Mutations in a nanobody against a YybH family protein

The target is a YybH family protein from Phyllobacteriaceae, possibly a single domain of it. The site combines a helix, neighbouring loops and hydrophobic side chains from strands.

Target sequence: MSTTALSDTDIDAIKTMMSDWTTALVNQDWSQWRSYWDEDAVLMPPDHKRIVGRAELVSFASASLGKINSFAFSDWTFDGFGDLAVVTNTIRIEVDGAAPEQPQAANDQMILVRKHADGNWLIHKVIFNGSAAA

Starting nanobody: QVQLQESGGGLVQAGGSLRLSCAASGTSIEYLTGGWYRQAPGKEREFVATISPIDRTNYADSVKGRFTISRDNAKNTVYLQMNSLKPEDTAVYYCAVWSTVFSSRGGVYVYWGQGTQVTVSS

Co-folded model of the target and the binder:
Amino acid sequence: MSTTALSDTDIDAIKTMMSDWTTALVNQDWSQWRSYWDEDAVLMPPDHKRIVGRAELVSFASASLGKINSFAFSDWTFDGFGDLAVVTNTIRIEVDGAAPEQPQAANDQMILVRKHADGNWLIHKVIFNGSAAA
Amino acid sequence: QVQLQESGGGLVQAGGSLRLSCAASGTSIEYLTGGWYRQAPGKEREFVATISPIDRTNYADSVKGRFTISRDNAKNTVYLQMNSLKPEDTAVYYCAVWSTVFSSRGGVYVYWGQGTQVTVSS
Repeated sequence: MSTTALSDTDIDAIKTMMSDWTTALVNQDWSQWRSYWDEDAVLMPPDHKRIVGRAELVSFASASLGKINSFAFSDWTFDGFGDLAVVTNTIRIEVDGAAPEQPQAANDQMILVRKHADGNWLIHKVIFNGSAAA
Repeated sequence: QVQLQESGGGLVQAGGSLRLSCAASGTSIEYLTGGWYRQAPGKEREFVATISPIDRTNYADSVKGRFTISRDNAKNTVYLQMNSLKPEDTAVYYCAVWSTVFSSRGGVYVYWGQGTQVTVSS
């Protein structure tokens, strides 16, 4: 069992998958967007119960996120070995409409991804919350 | 299309009570934060109360102890119970629902209702 960091190829593949995932979200292509998740994937948003499985994930995303105009990641870190990786990053989005008055903070997220037998990396678990701006 | 329809406003004497309802269609409120805001003539819209998807509540100091926000996910409705009403509570009350999922500089999408008038006479 290797304890070394992920290869550059694995990191590039994960980044590409996540970029395609957010592009599908911006386009509201729910068929494509759901395909980037494991069937039994779990999402843990702030102040919400866990969301389990592709069908509930689509219901949550389509109901909760509104029309997203842009979605970007920054401040990447990668840890893992073999077919399992943990990604941390910061989320920045733009949506239509006005936000209620609340402190603005970047969202920090941690994503567990798994590489499957076909070589594709899929999203297995996601947790995120607000973070302090630097 | 997401739509919010407020009801339950009206004229009430000071010390009285009203219950506002906000029925949502085109989205499930199960995943959203609900809120009530109000705007008196000549003033900016101000925060009244919020309820998170896990029923955590927050209130403006001016209404604490008198107002109660609640939700019924089966009816897809957010409520505001307003007790011990005062003339200064007179305003148009607006329901809003939004996601707090992505707290970023780009903001969070908000759907607003049309408002319902509450008038408290002395």

Numbering is sequential along each chain. All structures and binding effects here come from computation, not measurement. Each variant mutates the baseline, the best binder so far. Initially, the binder's CDR1 loop lies against the helix around target Phe60, CDR2 meets target Asp47 and His48, and CDR3 reaches target Leu65, Ile93 and Phe128.

1. This variant mutates serine 52 to arginine and tyrosine 109 to aspartate. Ser52 grazes target Asp47, while Tyr109 rests against target Gly66, Val95, Asp96 and Gly97. For this pair, predicted binding is lower, and the baseline stands. No reliable pose emerges, but a carboxylate near target Asp96 may be repelled.

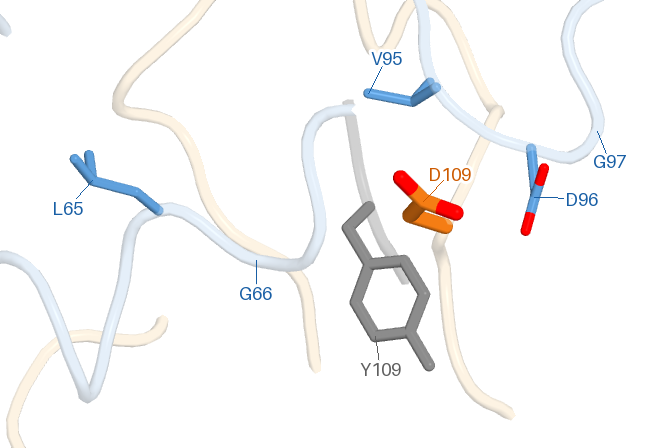
Tyrosine 109 to aspartate, with the old side chain gray, the new one orange, and target residues including Val95 and Asp96 blue. Here and below, any dashes link polar atoms that lie close in one sampled model; the discussion ignores those that don't recur across predictions.

2. Glutamate 30 goes to lysine and serine 103 to tyrosine. Glu30 skims target His48 and Lys49, and Ser103 has no stable partner. As a result of these mutations, predicted affinity is gained, and both are kept. Lys30 forms a salt bridge with target Glu56, and Tyr103 lies against target Gln102, Gln104 and Ala105. Either charge pairing or added buried surface could be responsible.

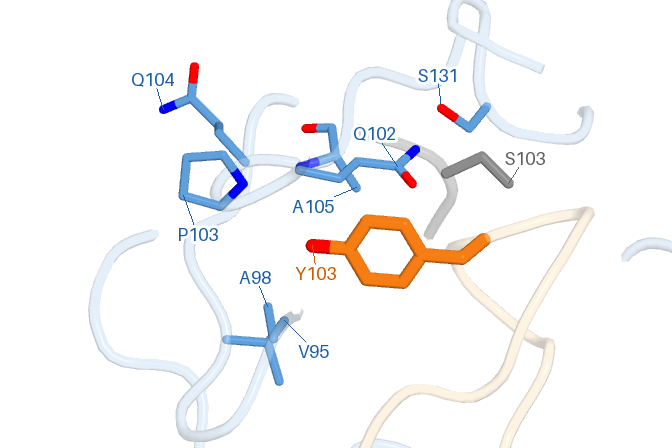
Serine 103 to tyrosine, beside target Gln102, Gln104 and Ala105.

3. Lysine 30 to glutamate accompanies tyrosine 109 to arginine. Lys30 pairs with target Glu56; Tyr109 contacts target Gly66, Val95 and Asp96 and hydrogen-bonds to the Lys67 backbone. The affinity prediction is a steep decline from the baseline. The pose is uncertain, though Glu30 would turn a charge pair into a likely repulsion.

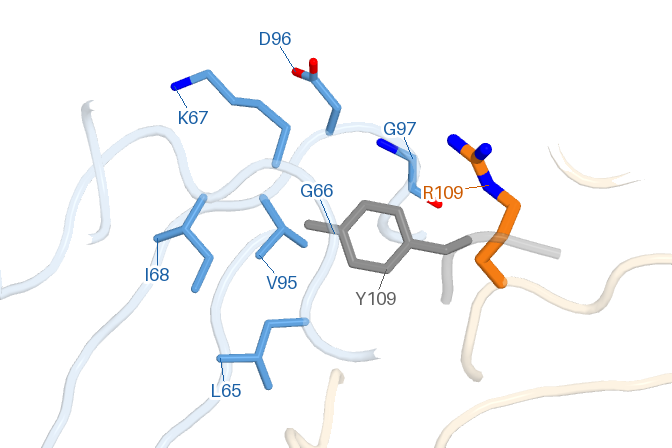
Tyrosine 109 to arginine, near target Gly66, Lys67 and Val95.

4. The mutations are tyrosine 31 to methionine, tyrosine 103 to phenylalanine and tyrosine 109 to isoleucine. Tyr31 covers target Ile51, Ser59 and Phe60, and its backbone bonds to target His48. Tyr103 sits by target Ala105, and Tyr109 by target Gly66. For this trio, modelled binding is far lower. With no dependable pose, lost ring packing and lost hydroxyl groups both remain possible causes.

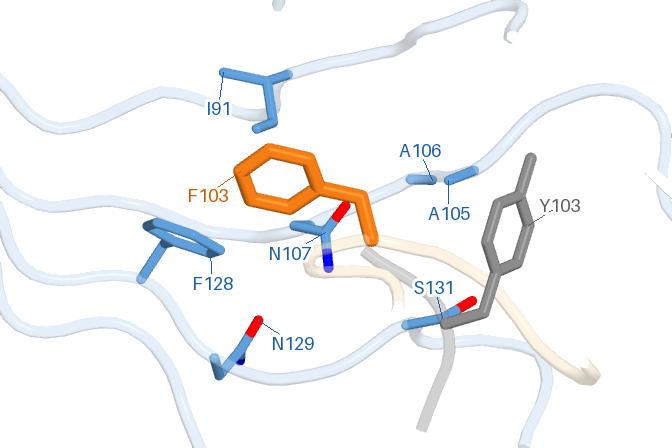
Tyrosine 103 to phenylalanine, overlaid on the earlier design's pose, with target Ala105, Asn107 and Phe128.

5. Lysine 30, the partner of target Glu56, changes to serine, and serine 52, at the edge of target Asp47, to asparagine. As a result, some predicted affinity is lost. Ser30 holds no lasting contact, and Asn52 remains marginal. Binder Phe102 gains target Phe71, but Tyr109 loses target Gly66, Lys67 and Val95. Those losses and the missing salt bridge probably outweigh the gain.

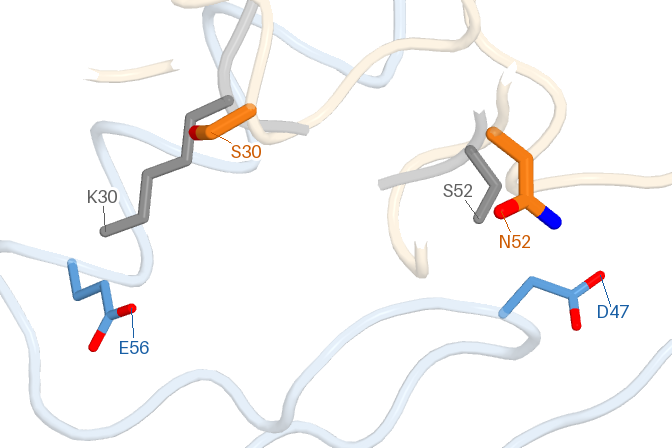
Lysine 30 to serine and serine 52 to asparagine, with target Asp47 and Glu56.

6. This variant takes tyrosine 31 to asparagine, valine 101 to serine and tyrosine 109 to aspartate. Val101 nestles against target Phe60, Leu65 and Phe128, while the tyrosines cover the target helix and Gly66 region. Computed affinity declines sharply from the baseline, with no settled pose. Small polar groups plausibly leave nonpolar target surface poorly covered.

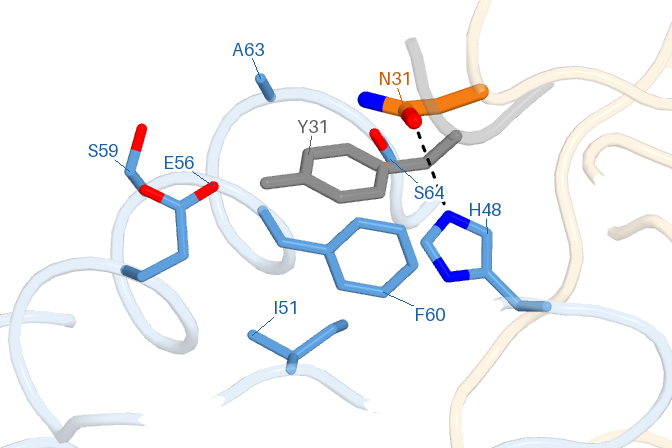
Tyrosine 31 to asparagine, near target His48, Ser59 and Phe60.

7. Threonine 100 goes to glycine, tyrosine 103 to serine and tyrosine 109 to arginine. Thr100 brushes target His48, Tyr103 meets target Gln102, Gln104 and Ala105, and Tyr109 spans target Gly66 and Val95. For these mutations, expected binding is much lower. No trustworthy placement is found; losing two rings while loosening CDR3 may be the cause.

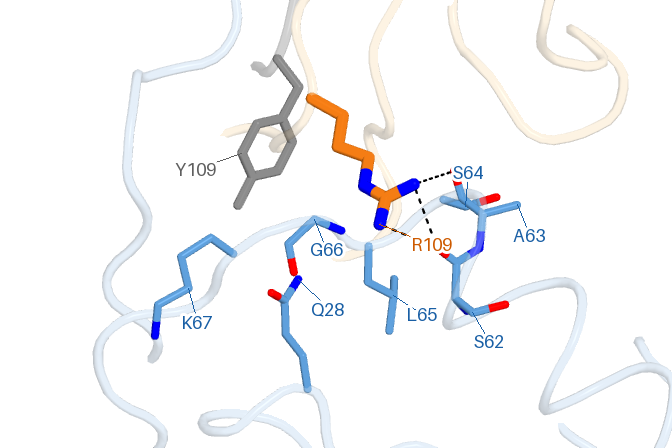
Tyrosine 109 to arginine, with target Ser64, Gly66 and Lys67.

8. Tyrosine 103 to serine joins tyrosine 109 to lysine and valine 110 to alanine. The tyrosines lie by target Ala105 and Gly66, respectively, and Val110 has no regular partner. Predicted affinity is lost as a result. The pose shifts and none of the new residues keeps a target contact, suggesting that the tyrosines' packing goes unreplaced.

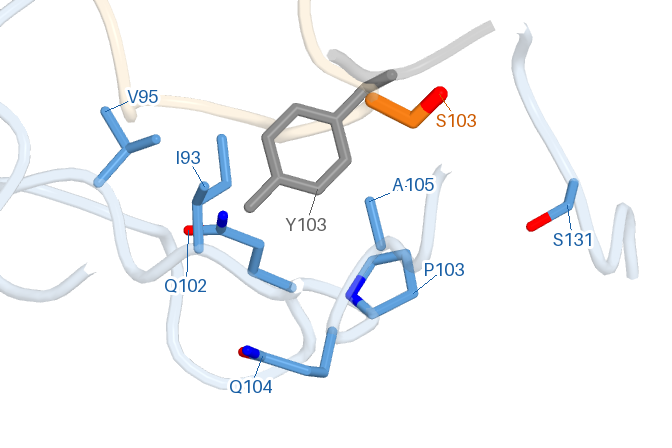
Tyrosine 103 to serine, near target Gln102, Gln104 and Ala105.

9. The mutations are threonine 27 to tryptophan, tyrosine 31 to asparagine and isoleucine 54 to leucine. Thr27 hydrogen-bonds to the target Ala63 backbone, Tyr31 covers target Ile51, Ser59 and Phe60, and Ile54 meets target Asp47 and His48. The prediction is a large decline in affinity from the baseline. The pose is unresolved, although removal of Tyr31 again accompanies a heavy loss.

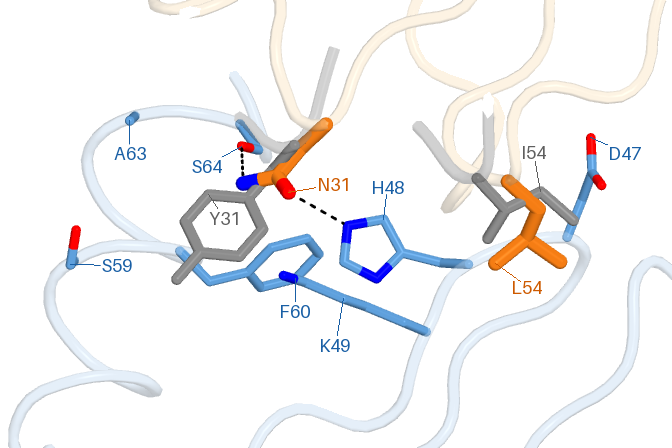
Tyrosine 31 to asparagine and isoleucine 54 to leucine, with target Asp47, His48 and Phe60.

10. Tyrosine 103 changes to aspartate, serine 104 to arginine and tyrosine 109 to threonine. Ser104 grazes target Ser131, while the tyrosines occupy their patches around target Ala105 and Gly66. For this set, computed binding is lower. Asp103 and Thr109 lack persistent contacts, and Arg104 only skims target Gln102 and Pro103, probably too little to compensate.

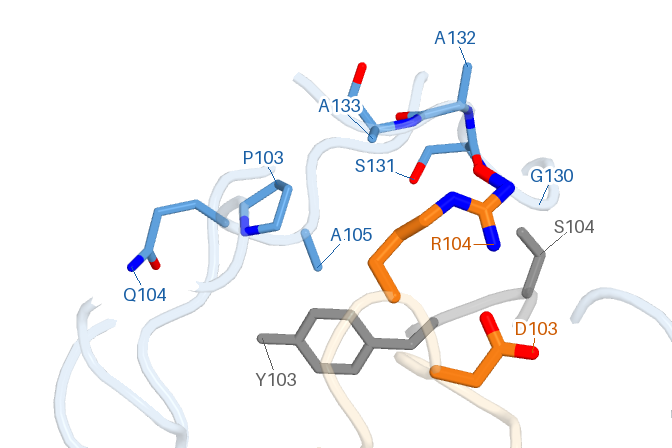
Tyrosine 103 to aspartate and serine 104 to arginine, near target Pro103, Ala105 and Ser131.

11. This variant mutates serine 104 to proline, glycine 106 to arginine and glycine 107 to proline. Ser104 lightly touches target Ser131, and neither glycine engages the target. As a result, modelled affinity is gained, and all three enter the baseline. Pro104 meets target Ala134, and the Arg106 backbone bonds to target Gln102. Tyr31 gains target Glu56 and Tyr103 gains target Val95, while Tyr109 loses target Asp96. Fewer glycines and more prolines may stiffen CDR3 in a suitable shape.

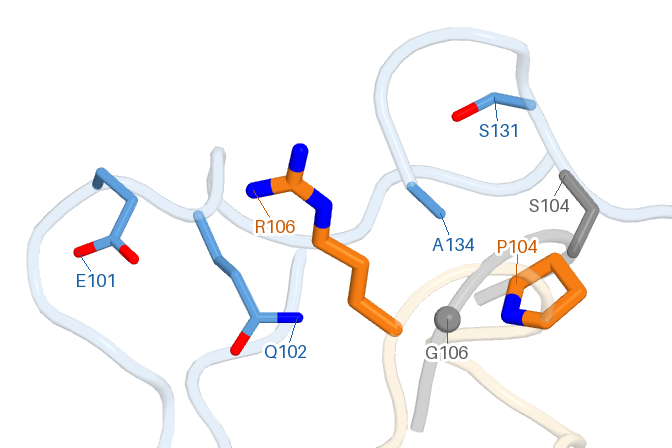
Serine 104 to proline and glycine 106 to arginine, with target Gln102 and Ala134.

12. Tyrosine 103 and arginine 106 both go to serine. Tyr103 now rests on target Val95 and Ala105, and Arg106 bonds through its backbone to target Gln102. Predicted affinity declines from the baseline. Ser103 hydrogen-bonds to target Gln102, which Ser106 hardly reaches. Binder Val101 gains target His48, but binder Tyr31, Val108 and Tyr109 each lose packing, which the new bond apparently cannot offset.

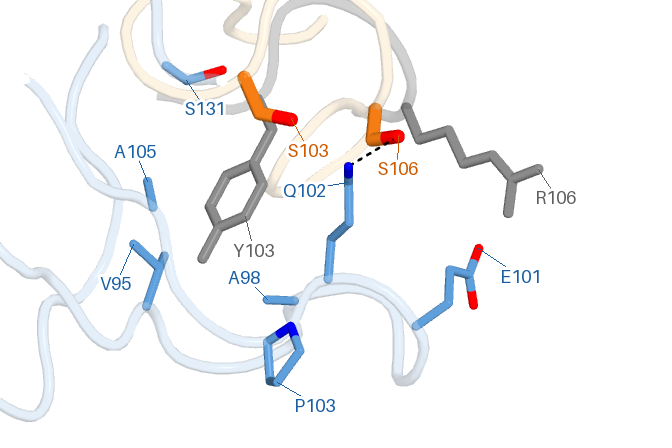
Tyrosine 103 and arginine 106 to serine, beside target Val95, Gln102 and Ala105.

13. Phenylalanine 102, tyrosine 103 and arginine 105 all change to leucine. Phe102 sits among target Leu65, Ile93 and Phe128, Tyr103 contacts target Val95 and Ala105, and Arg105 brushes target Ala134. For these mutations, predicted binding is lower. Leu102 trades target Phe128 for Ile68, Leu103 retains only target Ala105, and Leu105 has no steady partner. Leucine may fill this hydrophobic patch less well than a broad ring.

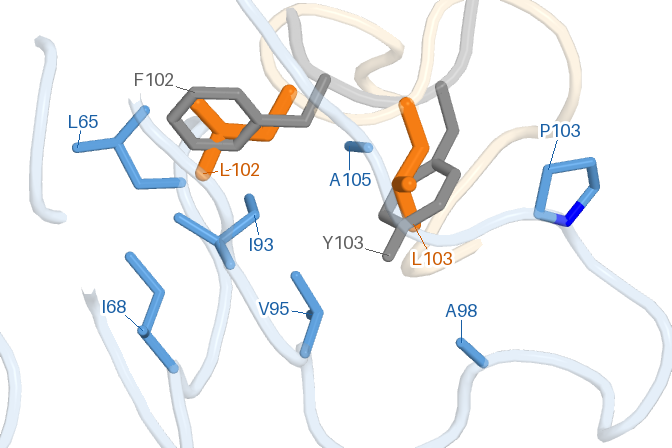
Phenylalanine 102 and tyrosine 103 to leucine, with target Leu65, Ile68, Ile93 and Ala105.

14. Tyrosine 103 goes to asparagine and tyrosine 109 to leucine. The former contacts target Val95 and Ala105, the latter target Gly66 and Lys67. As a result of this pair, computed affinity is gained, and both are carried forward. Asn103 lies against target Ser131, and Leu109 against target Ser64 and Gly66. The binder's Phe102 backbone now hydrogen-bonds to target Asn107 and the Ser131 backbone. Val101 gains target His48, while Tyr31 loses target Glu56. The pair may let CDR3 seat more closely.

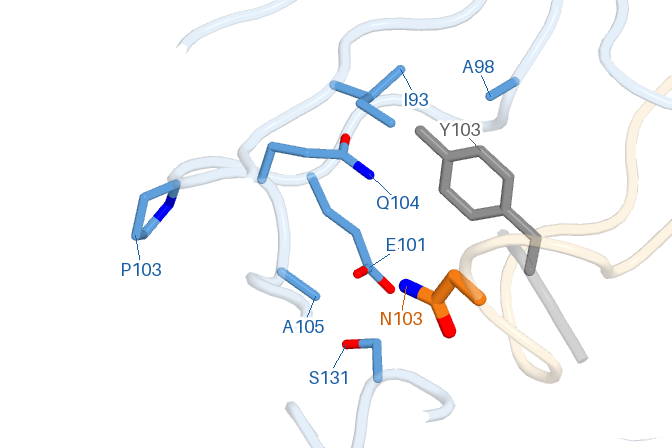
Tyrosine 103 to asparagine, near target Gln104, Ala105 and Ser131.

15. The mutations are serine 52 to asparagine, tryptophan 98 to phenylalanine and valine 108 to isoleucine. Only Val108 has regular contacts, with target Val95 and Ala98. Expected affinity improves over the baseline, and all three are retained. Ile108 meets target Leu65 and Val95, and Phe102 adds target Ile68. Asn52 just reaches target Asp47, and Phe98 has no stable contact. Better hydrophobic filling is plausible, though Ile108 is not tested alone.

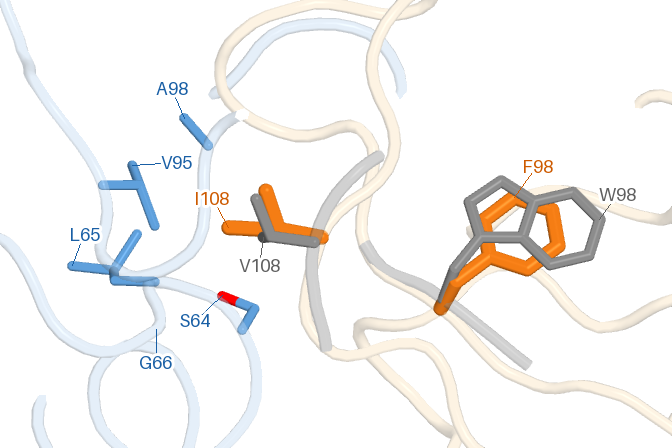
Valine 108 to isoleucine and tryptophan 98 to phenylalanine, with target Leu65, Val95 and Ala98.

16. Threonine 33 changes to serine, threonine 100 to leucine and valine 110 to glutamate. None of the old residues steadily touches the target. For this combination, predicted binding is higher, and it becomes the baseline. The new residues also lack contacts, so any effect seems indirect. Phe102 exchanges target Ile68 for Phe71, and Arg106 engages target Gln104 and the Pro103 backbone. Tyr31 loses target Ile51, and Val101 loses target Leu65.

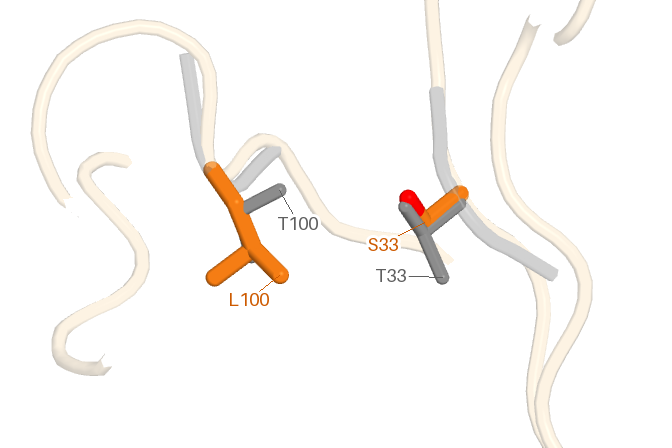
Threonine 33 to serine and threonine 100 to leucine, with no target residue near enough to draw.

Variant 16 is the best design, accumulating the mutations of variants 2, 11, 14, 15 and 16, with Asn103 superseding Tyr103. Its predicted binding is far better than that of the start, and its interface is modelled with confidence.

Final nanobody: QVQLQESGGGLVQAGGSLRLSCAASGTSIKYLSGGWYRQAPGKEREFVATINPIDRTNYADSVKGRFTISRDNAKNTVYLQMNSLKPEDTAVYYCAVFSLVFNPRRPILEYWGQGTQVTVSS

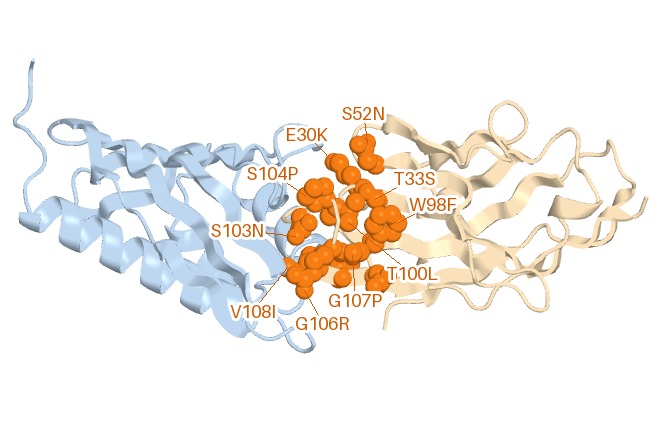
The final complex, with the target pale blue, the binder pale orange and side chains that differ from the start as orange spheres.

The predictions favor a hydrophobic CDR3 core: Val101 against target Phe60 and Phe128, aromatic Phe102 among target Leu65, Phe71, Ile93 and Phe128, and Ile108 against target Leu65, Ile68 and Val95. Hydrogen bonds from Asn103, Arg106 and the Phe102 backbone surround it, and prolines at binder positions 104 and 107 may hold its shape. Outside CDR3, they favor aromatic Tyr31 on the target helix, with nonpolar Pro53 and Ile54 by target His48. Lysine appears preferable at binder position 30, although its salt bridge is not among the final contacts.

Because mutations always come in groups, single-position preferences are inferences. The predictions disfavor replacing Tyr31, placing charged residues or threonine at binder position 109, and removing CDR3 packing without gaining contacts in return. Rings are not essential at binder positions 103 and 109, where asparagine and leucine together are favored, but similar chemistry is no guarantee, since the variant containing Ile109 fares poorly.